The target here is methionyl-tRNA formyltransferase from a Marinimicrobia bacterium, possibly only one domain of it; in bacteria this enzyme formylates the methionyl-tRNA that starts protein synthesis. The binder is a 64-residue miniprotein. Structures and binding changes alike were computed, and no measurement has confirmed them.

Target sequence: MPKLGSINLHASLLPEYRGAAPIQWALMNGEKYTGVTTFFINPKVDTGDILLQKKIDIHDSDDFGILSEKLSRIGADLIINTLELMEEGKVQPASQDMDLATQAPKISKEMTTINWNWPALKIHNWIRGLSPKPGMFTSLNGQRIRVFKTVVIDDLEQCIPGVVQNQSRDELIISTGANHLSIIELQQEGRKRLHIAEFLRGHTISIGEAFTW
Starting binder sequence: MLRNLKLKDVELLKESKSYEVFLLRFEDEDGDEVKVLGVWDKKKGRLLSGFEEDSFSVRIPFDL

Folding the sequences together gives this model.
Amino acid sequence: MPKLGSINLHASLLPEYRGAAPIQWALMNGEKYTGVTTFFINPKVDTGDILLQKKIDIHDSDDFGILSEKLSRIGADLIINTLELMEEGKVQPASQDMDLATQAPKISKEMTTINWNWPALKIHNWIRGLSPKPGMFTSLNGQRIRVFKTVVIDDLEQCIPGVVQNQSRDELIISTGANHLSIIELQQEGRKRLHIAEFLRGHTISIGEAFTW
Amino acid sequence: MLRNLKLKDVELLKESKSYEVFLLRFEDEDGDEVKVLGVWDKKKGRLLSGFEEDSFSVRIPFDL
């Protein structure tokens, strides 16, 4: 039988987000939309002619775990539809516009450290994009902490990044380069993932303490 | 790219006359979930797809 080539499913709206980490980068960049693409495989990664695409919304509550689940389900539909069109001889391959290409390079270990000097929104989007894995990490009092979920707190007051600004039974608010970040879910290394209220019942954290990174 | 992964769950996502698409859920060395799509060719009785560890990408050889 003649070989017609190979197809791939990519978790972006190609030509945007070519590379190893399209789901993560869409979240980290604060995109409102993403999708799945089927395309022919070329020697140059993620550049082959597009067969089908499906666009979906990224909701504010989405993180990598949630979004990858949604994209796997939409991707399954797209794979089946693409294979059916190929069997029927009805595919209409479309070349990618290389001027619109953007990159989604592999996430490195160095990228998983929270930089509290960044604006809160950027930190928030990176936490979303890398939750639950590989995780975004910081340290407090020599203890490594993975942060899974945050909320951006708009605040006009300029404060030292990484410093605890407010703490109550159920809130832990940290200054950033712009605005503040409320930690909602975290995990101390070697322990269970907890909601912040549960964590604070077992840990004393004072206003003015500083995270290190 | 394969790591030491432990298969935890298999879910059928979609089915046609000729194909089935499964979601495979693995656990990695750190206890984190890794999701992979598998494409089963019912007529040939074989798995068509490759697995991608770091992102969701599925390679489907097509031979007609």
């Amino acid at each position: 039988m003649p070989k017609l080539g190979s197809i791939n499913l990519h978790a972006s709206l190609l030509p945007e987000y070519r590379g190893a980490a399209p789901i993560q980068w869409a979240l980290m960049n604060g995109e409102k939309y993403t999708g799945v693409t089927t395309f022919f495989i070329n020697p140059k990664v993620d550049t082959g002619d597009i067969l089908l695409q499906k666009k979906i919304d990224i909701h504010d509550s989405d993180d990598f775990g949630i979004l990858s689940e949604k994209l796997s389900r939409i991707g399954a539909d797209l794979i089946i539809n693409t294979l059916e069109l190929m069997e029927e001889g009805k595919v209409q391959p479309a070349s990618q516009d290389m001027d619109l290409a953007t990159q989604a390079p592999k996430i490195s270990k160095e990228m998983t450290t929270i930089n509290w000097n960044w604006p809160a929104l950027k930190i928030h989007n990176w936490i979303r994009g890398l939750s639950p894995k590989p995780g975004m990490f910081t340290s407090l009092n020599g203890q490594r902490i993975r942060v899974f979920k945050t909320v951006v707190i708009d605040d006009l007051e300029q404060c030292i990044p990484g410093v605890v600004q407010n703490q109550s039974r159920d809130e832990l608010i940290i200054s950033t380069g712009a605005n503040h970040l409320s930690i909602i879910e975290l995990q101390q290394e070697g322990r269970k993932r907890l909601h912040i209220a549960e964590f604070l019942r077992g840990h004393t954290i004072s206003i003015g303490e500083a995270f290190t990174w | 790219m394969l790591r030491n992964l432990k298969l935890k769950d298999v879910e059928l996502l979609k089915e046609s006359k000729s194909y089935e698409v499964f979601l495979l859920r693995f656990e990695d060395e750190d206890g984190d979930e890794v999701k992979v799509l598998g494409v089963w060719d019912k007529k040939k009785g074989r798995l068509l797809s490759g697995f991608e560890e770091d992102s969701f990408s599925v390679r489907i050889p097509f031979d007609l």

In the starting model, the binder lay across a target helix (residues 64 to 87) and an edge strand (residues 5 to 10). Its strands 1 to 3 covered the helix: L13, K14, Y19 and V21 packed around A76, I80 and L83, while E11, K14 and R25 formed salt bridges with R73, D77 and E69. Its last strand paired with the target's strand, backbone to backbone, through I60 and F62, and F56 packed on I23 and S72.

Trial 1 changed L to N at position 64, the binder's last residue, where leucine only grazed M1, P2 and M86. The modified binder was predicted to bind as strongly as the starting design, which was kept. Asparagine still grazed M86. So slight a contact probably had little to lose.

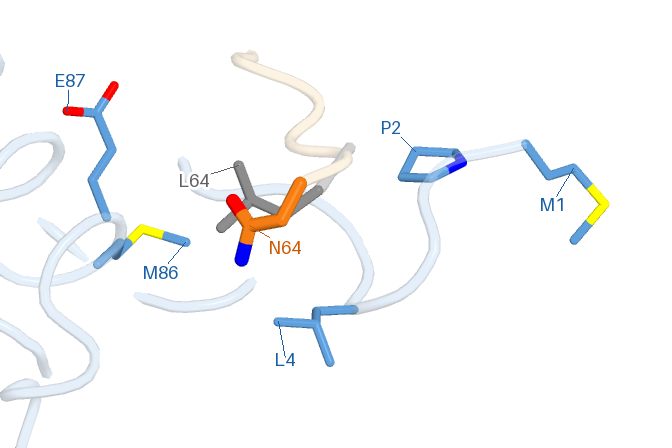
L64N, with the old side chain gray, the new one orange and target residues, including M1, P2 and M86, blue. Dashes in these pictures mark polar contacts in a single prediction; some don't hold up in repeat predictions, and the text doesn't count them.

Trial 2 changed E to M at position 33, on strand 3. The glutamate sat near the target's E69, a like charge, and its backbone hydrogen-bonded to K133. With methionine there, the predicted affinity stayed where it was, and the starting design was kept. The bond to K133 survived, as might be expected of one made by the backbone.

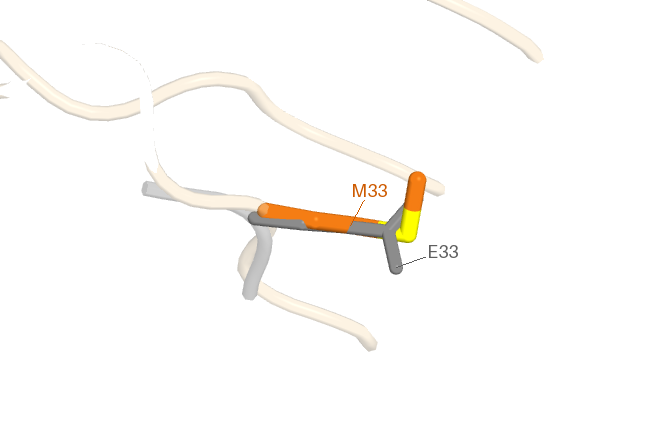
E33M, with no target residue close enough to be drawn.

Trial 3 made four changes: R to K at position 25, D to R at 32, E to Q at 33 and V to R at 34. R25 had a salt bridge with E69, D32 had one with R146, and V34 lightly touched K133. Together the changes likely made a looser binder than the starting design, which was kept. K25 only brushed E69, and neither new arginine held a steady contact. Lost charge pairing may explain the drop, though the four effects cannot be separated.

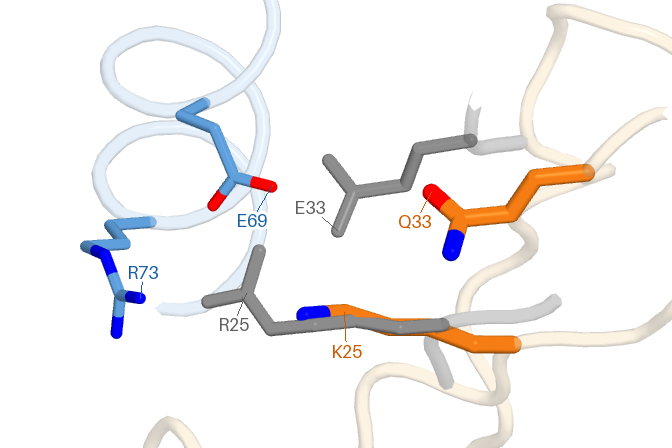
R25K and E33Q, near target residues E69 and R73.

Trial 4 changed R to E at position 59, in the loop before the last strand. The arginine's side chain packed on I41, and its backbone hydrogen-bonded to N8. Binding was predicted to improve, and E59 was carried forward in the best design so far. The glutamate kept the packing on I41 and added a hydrogen bond to S6, a polar partner that probably suits a carboxylate.

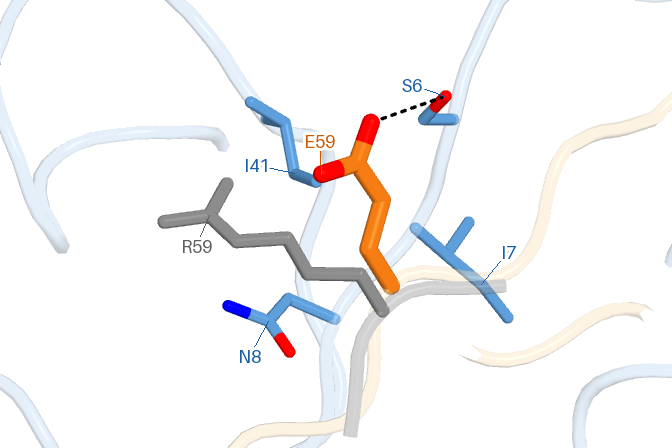
R59E, near target residues S6, I7, N8 and I41.

Trial 5 combined S to D at position 55, P to E at 61, F to Y at 62 and L to R at 64. F62 was the main contact among these, packing on G5, S6, I7, F40 and M86. As a variant of the best design so far, this was predicted to be a weaker binder, and it was dropped. Y62 kept its backbone bond to G5 but packed only on L4 and M86. The added hydroxyl may sit poorly in a largely nonpolar site, but the other three changes could also have contributed.

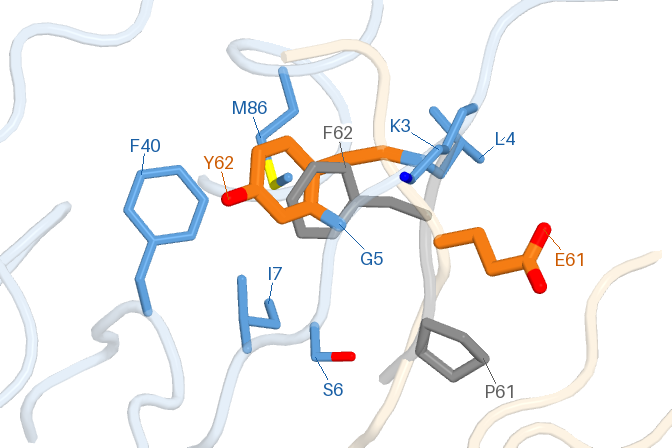
F62Y and P61E, near target residues L4, G5, F40 and M86.

Trial 6 changed S to R at position 55, a loop residue that lightly touched A11, A20 and P22. The resulting binder was predicted to bind as strongly as the best design so far, which stayed. The arginine packed on A20 and hydrogen-bonded to the backbone of G19. Holding a long, flexible side chain in place may have cost what those contacts gave.

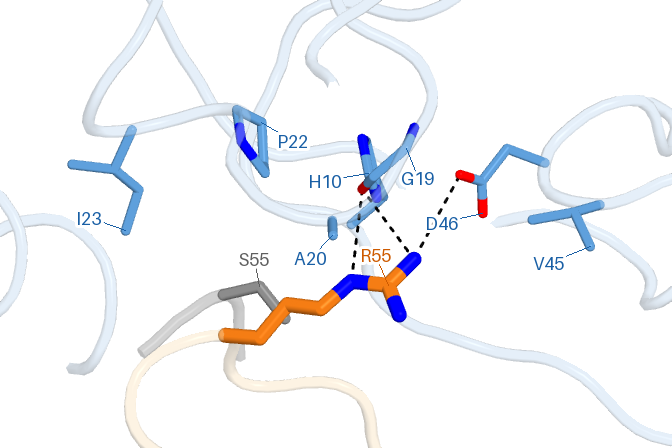
S55R, near target residues G19, A20 and P22.

Trial 7 changed K to I at position 14, R to F at 46, D to Y at 54 and P to V at 61. K14 packed on A76, D77 and I80 and formed a salt bridge with D77; D54 formed one with K133 and packed on F64. With all four changes, the predicted affinity fell sharply, and the best design so far stayed. I14 kept the packing, but both salt bridges were gone, which may account for much of the loss.

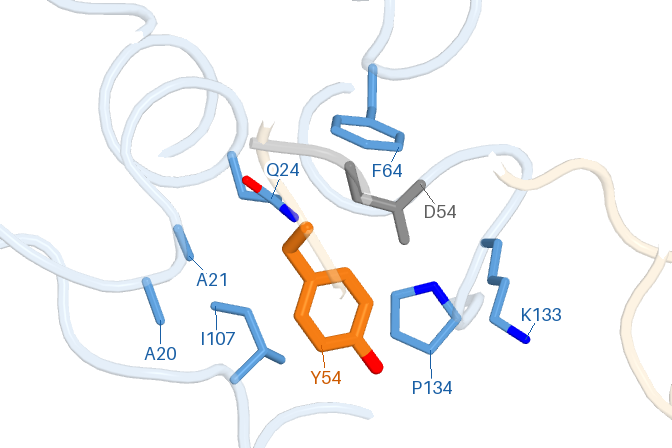
D54Y, near target residues A21, F64 and K133.

Trial 8 changed Y to D at position 19, V to A at 39, F to W at 62 and D to P at 63. Y19 packed on L83 and E87 and hydrogen-bonded to E87; V39 packed on I79. The set likely made a far looser binder than the best design so far, which stayed. A39 lost its contact, W62 packed only on M86, and D19 kept only L83. An acid near E87 would be expected to be repelled, but no single change can be blamed.

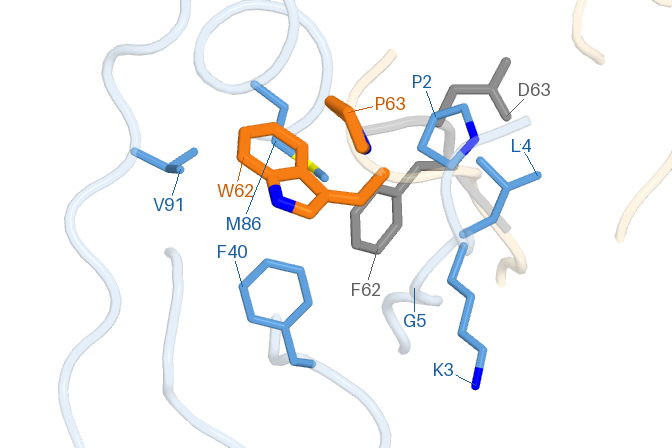
F62W and D63P, near target residues L4, G5, F40 and M86.

Trial 9 changed L to I at position 13, S to N at 55, V to A at 58 and E to R at 59. L13 packed on R73 and A76, V58 made a backbone hydrogen bond to N8, and E59 bonded to S6. Binding was predicted to worsen, and the best design so far stayed. I13 and A58 kept their contacts, while R59 kept I41 but lost S6. That loss may matter most, in keeping with trial 4.

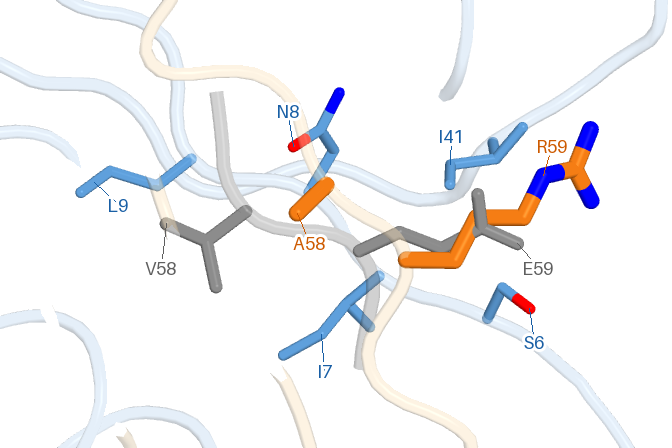
E59R and V58A, near target residues S6, N8 and I41.

Trial 10 changed K to P at position 14, R to M at 46, F to H at 56 and P to F at 61. Besides K14's contacts, this altered F56, which packed on I23, S68 and S72. As a variant of the best design so far, it was predicted to be a much weaker binder, and it was dropped. P14 merely grazed D77 and I80, and H56 swapped its packing for a backbone bond to N8. Losing both a charge and a large nonpolar ring probably hurt.

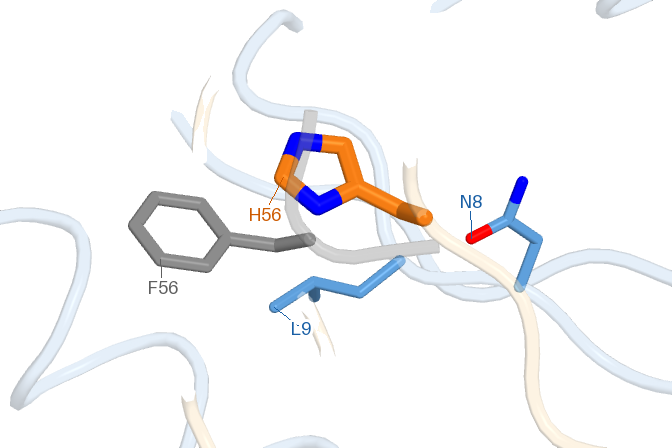
F56H, near target residues N8 and L9, with the old binder laid onto the new pose.

Trial 11 changed K to Y at position 14, S to G at 55, S to V at 57 and V to I at 58. S57 hydrogen-bonded to N8, as did the backbone of V58. The new binder was predicted to bind far more weakly than the best design so far, which stayed. Y14 still packed on A76 and D77 but had no charge to pair with D77. Elsewhere, G55 and V57 now paired with G5 and I7, while I60 stopped packing on I7, so the loop and last strand may also have been disturbed.

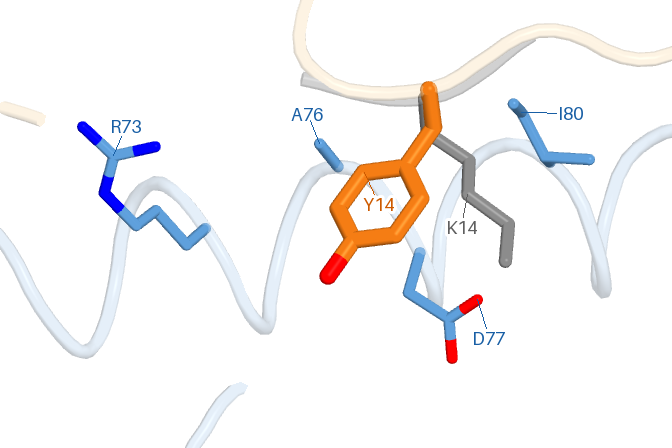
K14Y, near target residues R73, A76, D77 and I80.

Trial 12 changed L to I at position 13, K to Y at 44, P to M at 61 and F to Q at 62. K44 touched nothing steadily; F62 had the broad contacts described above. With these changes, the predicted affinity fell, and the best design so far stayed. M61 gained packing on K3, but Q62 packed only on L4 and lost its backbone bond to G5. A polar amide is probably a poor substitute for the phenyl ring.

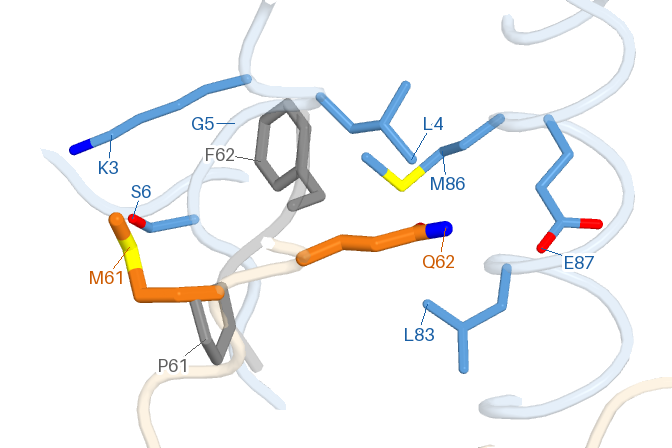
F62Q and P61M, near target residues K3, L4, G5 and M86.

Trial 13 changed Y to F at position 19, D to N at 32, S to D at 57 and L to R at 64. Y19 bonded to E87, D32 to R146 and S57 to N8. The combination likely made a tighter binder than the best design so far, and all four changes were carried forward. Yet F19 kept only its packing on L83, N32 lost the salt bridge, and D57 packed on N8 while sitting near D46, a like charge. The contacts do not explain the gain, nor show which change produced it.

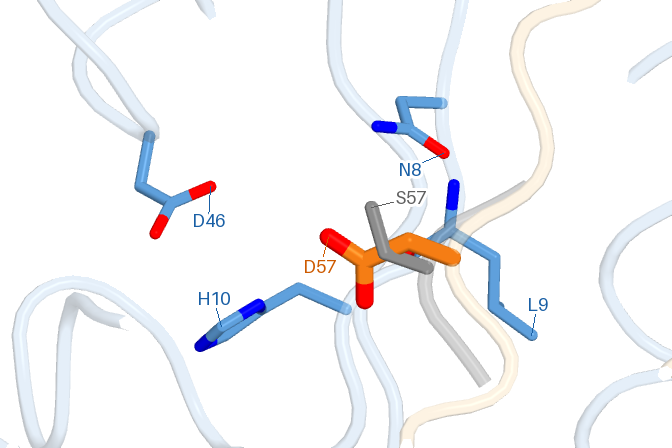
S57D, near target residues N8, H10 and D46.

Trial 14 changed E to M at position 11, F to A at 56, E to Q at 59 and F to Q at 62. E11 had its salt bridge with R73, and F62 now packed on L83, M86 and E87. Binding was predicted to worsen greatly, and the best design so far stayed. The binder shifted on the target, and A56, Q59 and Q62 held no steady contact. Removing two aromatic rings at once may have loosened its hold.

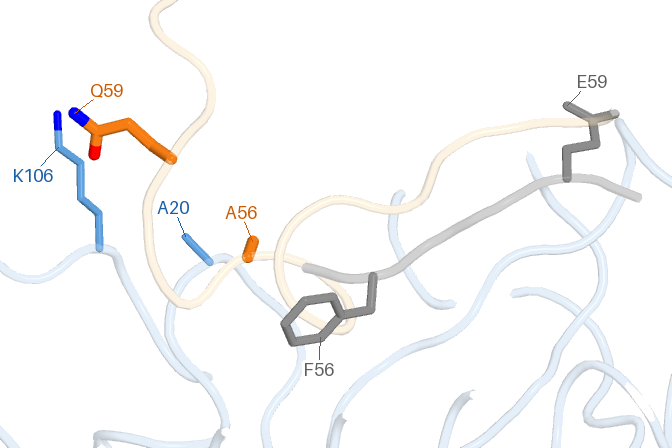
F56A and E59Q, near target residues A20 and K106, with the old binder laid onto the new pose.

Trial 15 changed F to Q at position 19, on strand 2, where the ring packed on L83. As a variant of the best design so far, this was predicted to be a weaker binder, and it was dropped. Glutamine still packed on L83, but its polar end probably suits a leucine less well than a phenyl ring does.

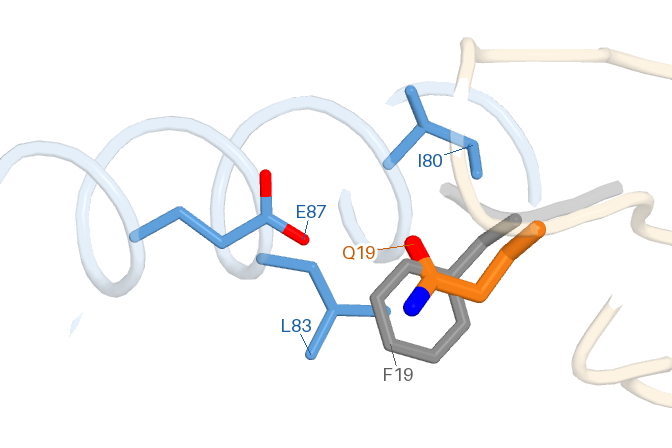
F19Q, near target residues I80, L83 and E87.

Trial 16 changed E to D at positions 11 and 15, R to D at 25 and D to S at 54. R25 still held its salt bridge with E69. This binder was predicted to bind far more weakly than the best design so far, which stayed. D11 kept the salt bridge with R73, but D25 had no steady contact. Reversing the charge opposite E69 is a likely contributor.

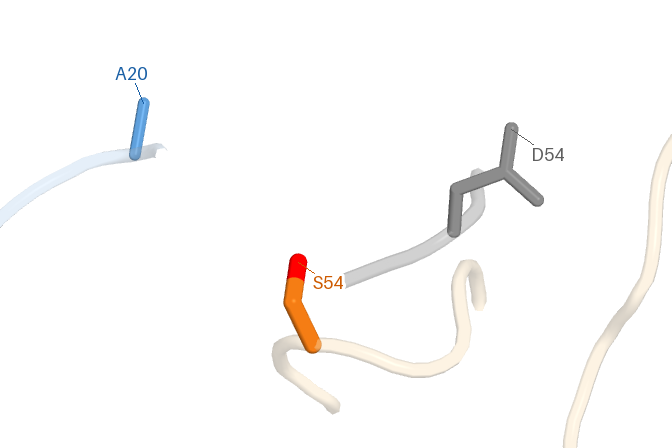
D54S, near target residue A20, with the old binder laid onto the new pose.

Trial 17 changed I to M at position 60, on the last strand, where isoleucine packed on I7 and L83 and paired with I7 through its backbone. With methionine, the predicted affinity fell, and the best design so far stayed. M60 added packing on M86, but its backbone now bonded to G5 instead of I7. The longer, more flexible side chain may fit less well here.

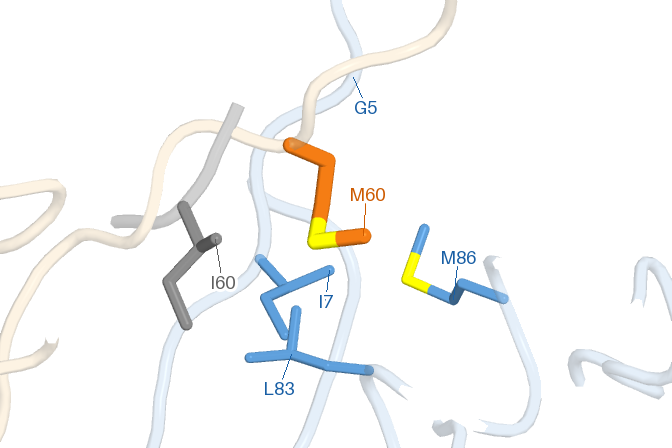
I60M, near target residues G5, I7, L83 and M86, with the old binder laid onto the new pose.

Trial 18 changed P to D at position 61, between I60 and F62, where proline lightly touched G5 and S6. The change likely made a looser binder than the best design so far, which stayed. Aspartate touched the same two residues, so the local contacts do not explain the drop. K35, elsewhere on the binder, lost its salt bridge with E69.

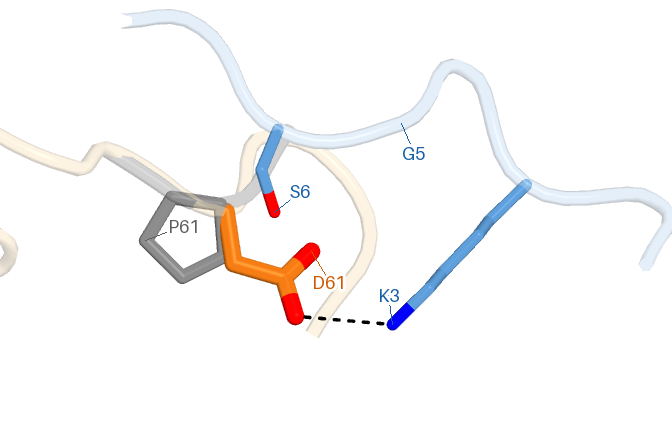
P61D, near target residues K3, G5 and S6.

The best design overall was therefore the one from trial 13, carrying R59E, Y19F, D32N, S57D and L64R. It was predicted to bind far more strongly than the starting design, though whether it truly binds is unknown.

Final binder sequence: MLRNLKLKDVELLKESKSFEVFLLRFEDEDGNEVKVLGVWDKKKGRLLSGFEEDSFDVEIPFDR

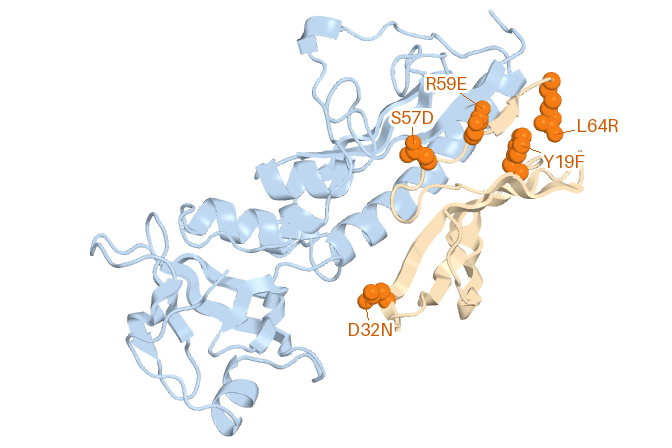
The whole final complex, with the target pale blue, the binder pale orange and the side chains that differ from the start shown as orange spheres.

The predictions favor a binder that meets this target's helix with both nonpolar and charged side chains. Position 19 wants a phenyl ring against L83; glutamine there was worse on its own. Position 14 seems to want lysine, which packs on A76 and I80 and pairs with D77, and position 25 seems to want arginine opposite E69. Every replacement tried at either position came in a losing set, so those two lessons are less certain.

Along the target's edge strand, position 60 favors isoleucine over methionine, and position 61 favors proline over aspartate. Position 59 favors glutamate over arginine. Phenylalanine looks best at 56 and 62, though its replacements were only ever tested alongside other changes. Positions 33, 55 and 64 tolerated single substitutions and offer less to gain.

What to avoid, on these predictions, is polar side chains in place of the aromatic rings, and losing or reversing the positive charges that face D77 and E69. A new contact is no guarantee either: the arginine at position 55 gained a hydrogen bond without any predicted benefit.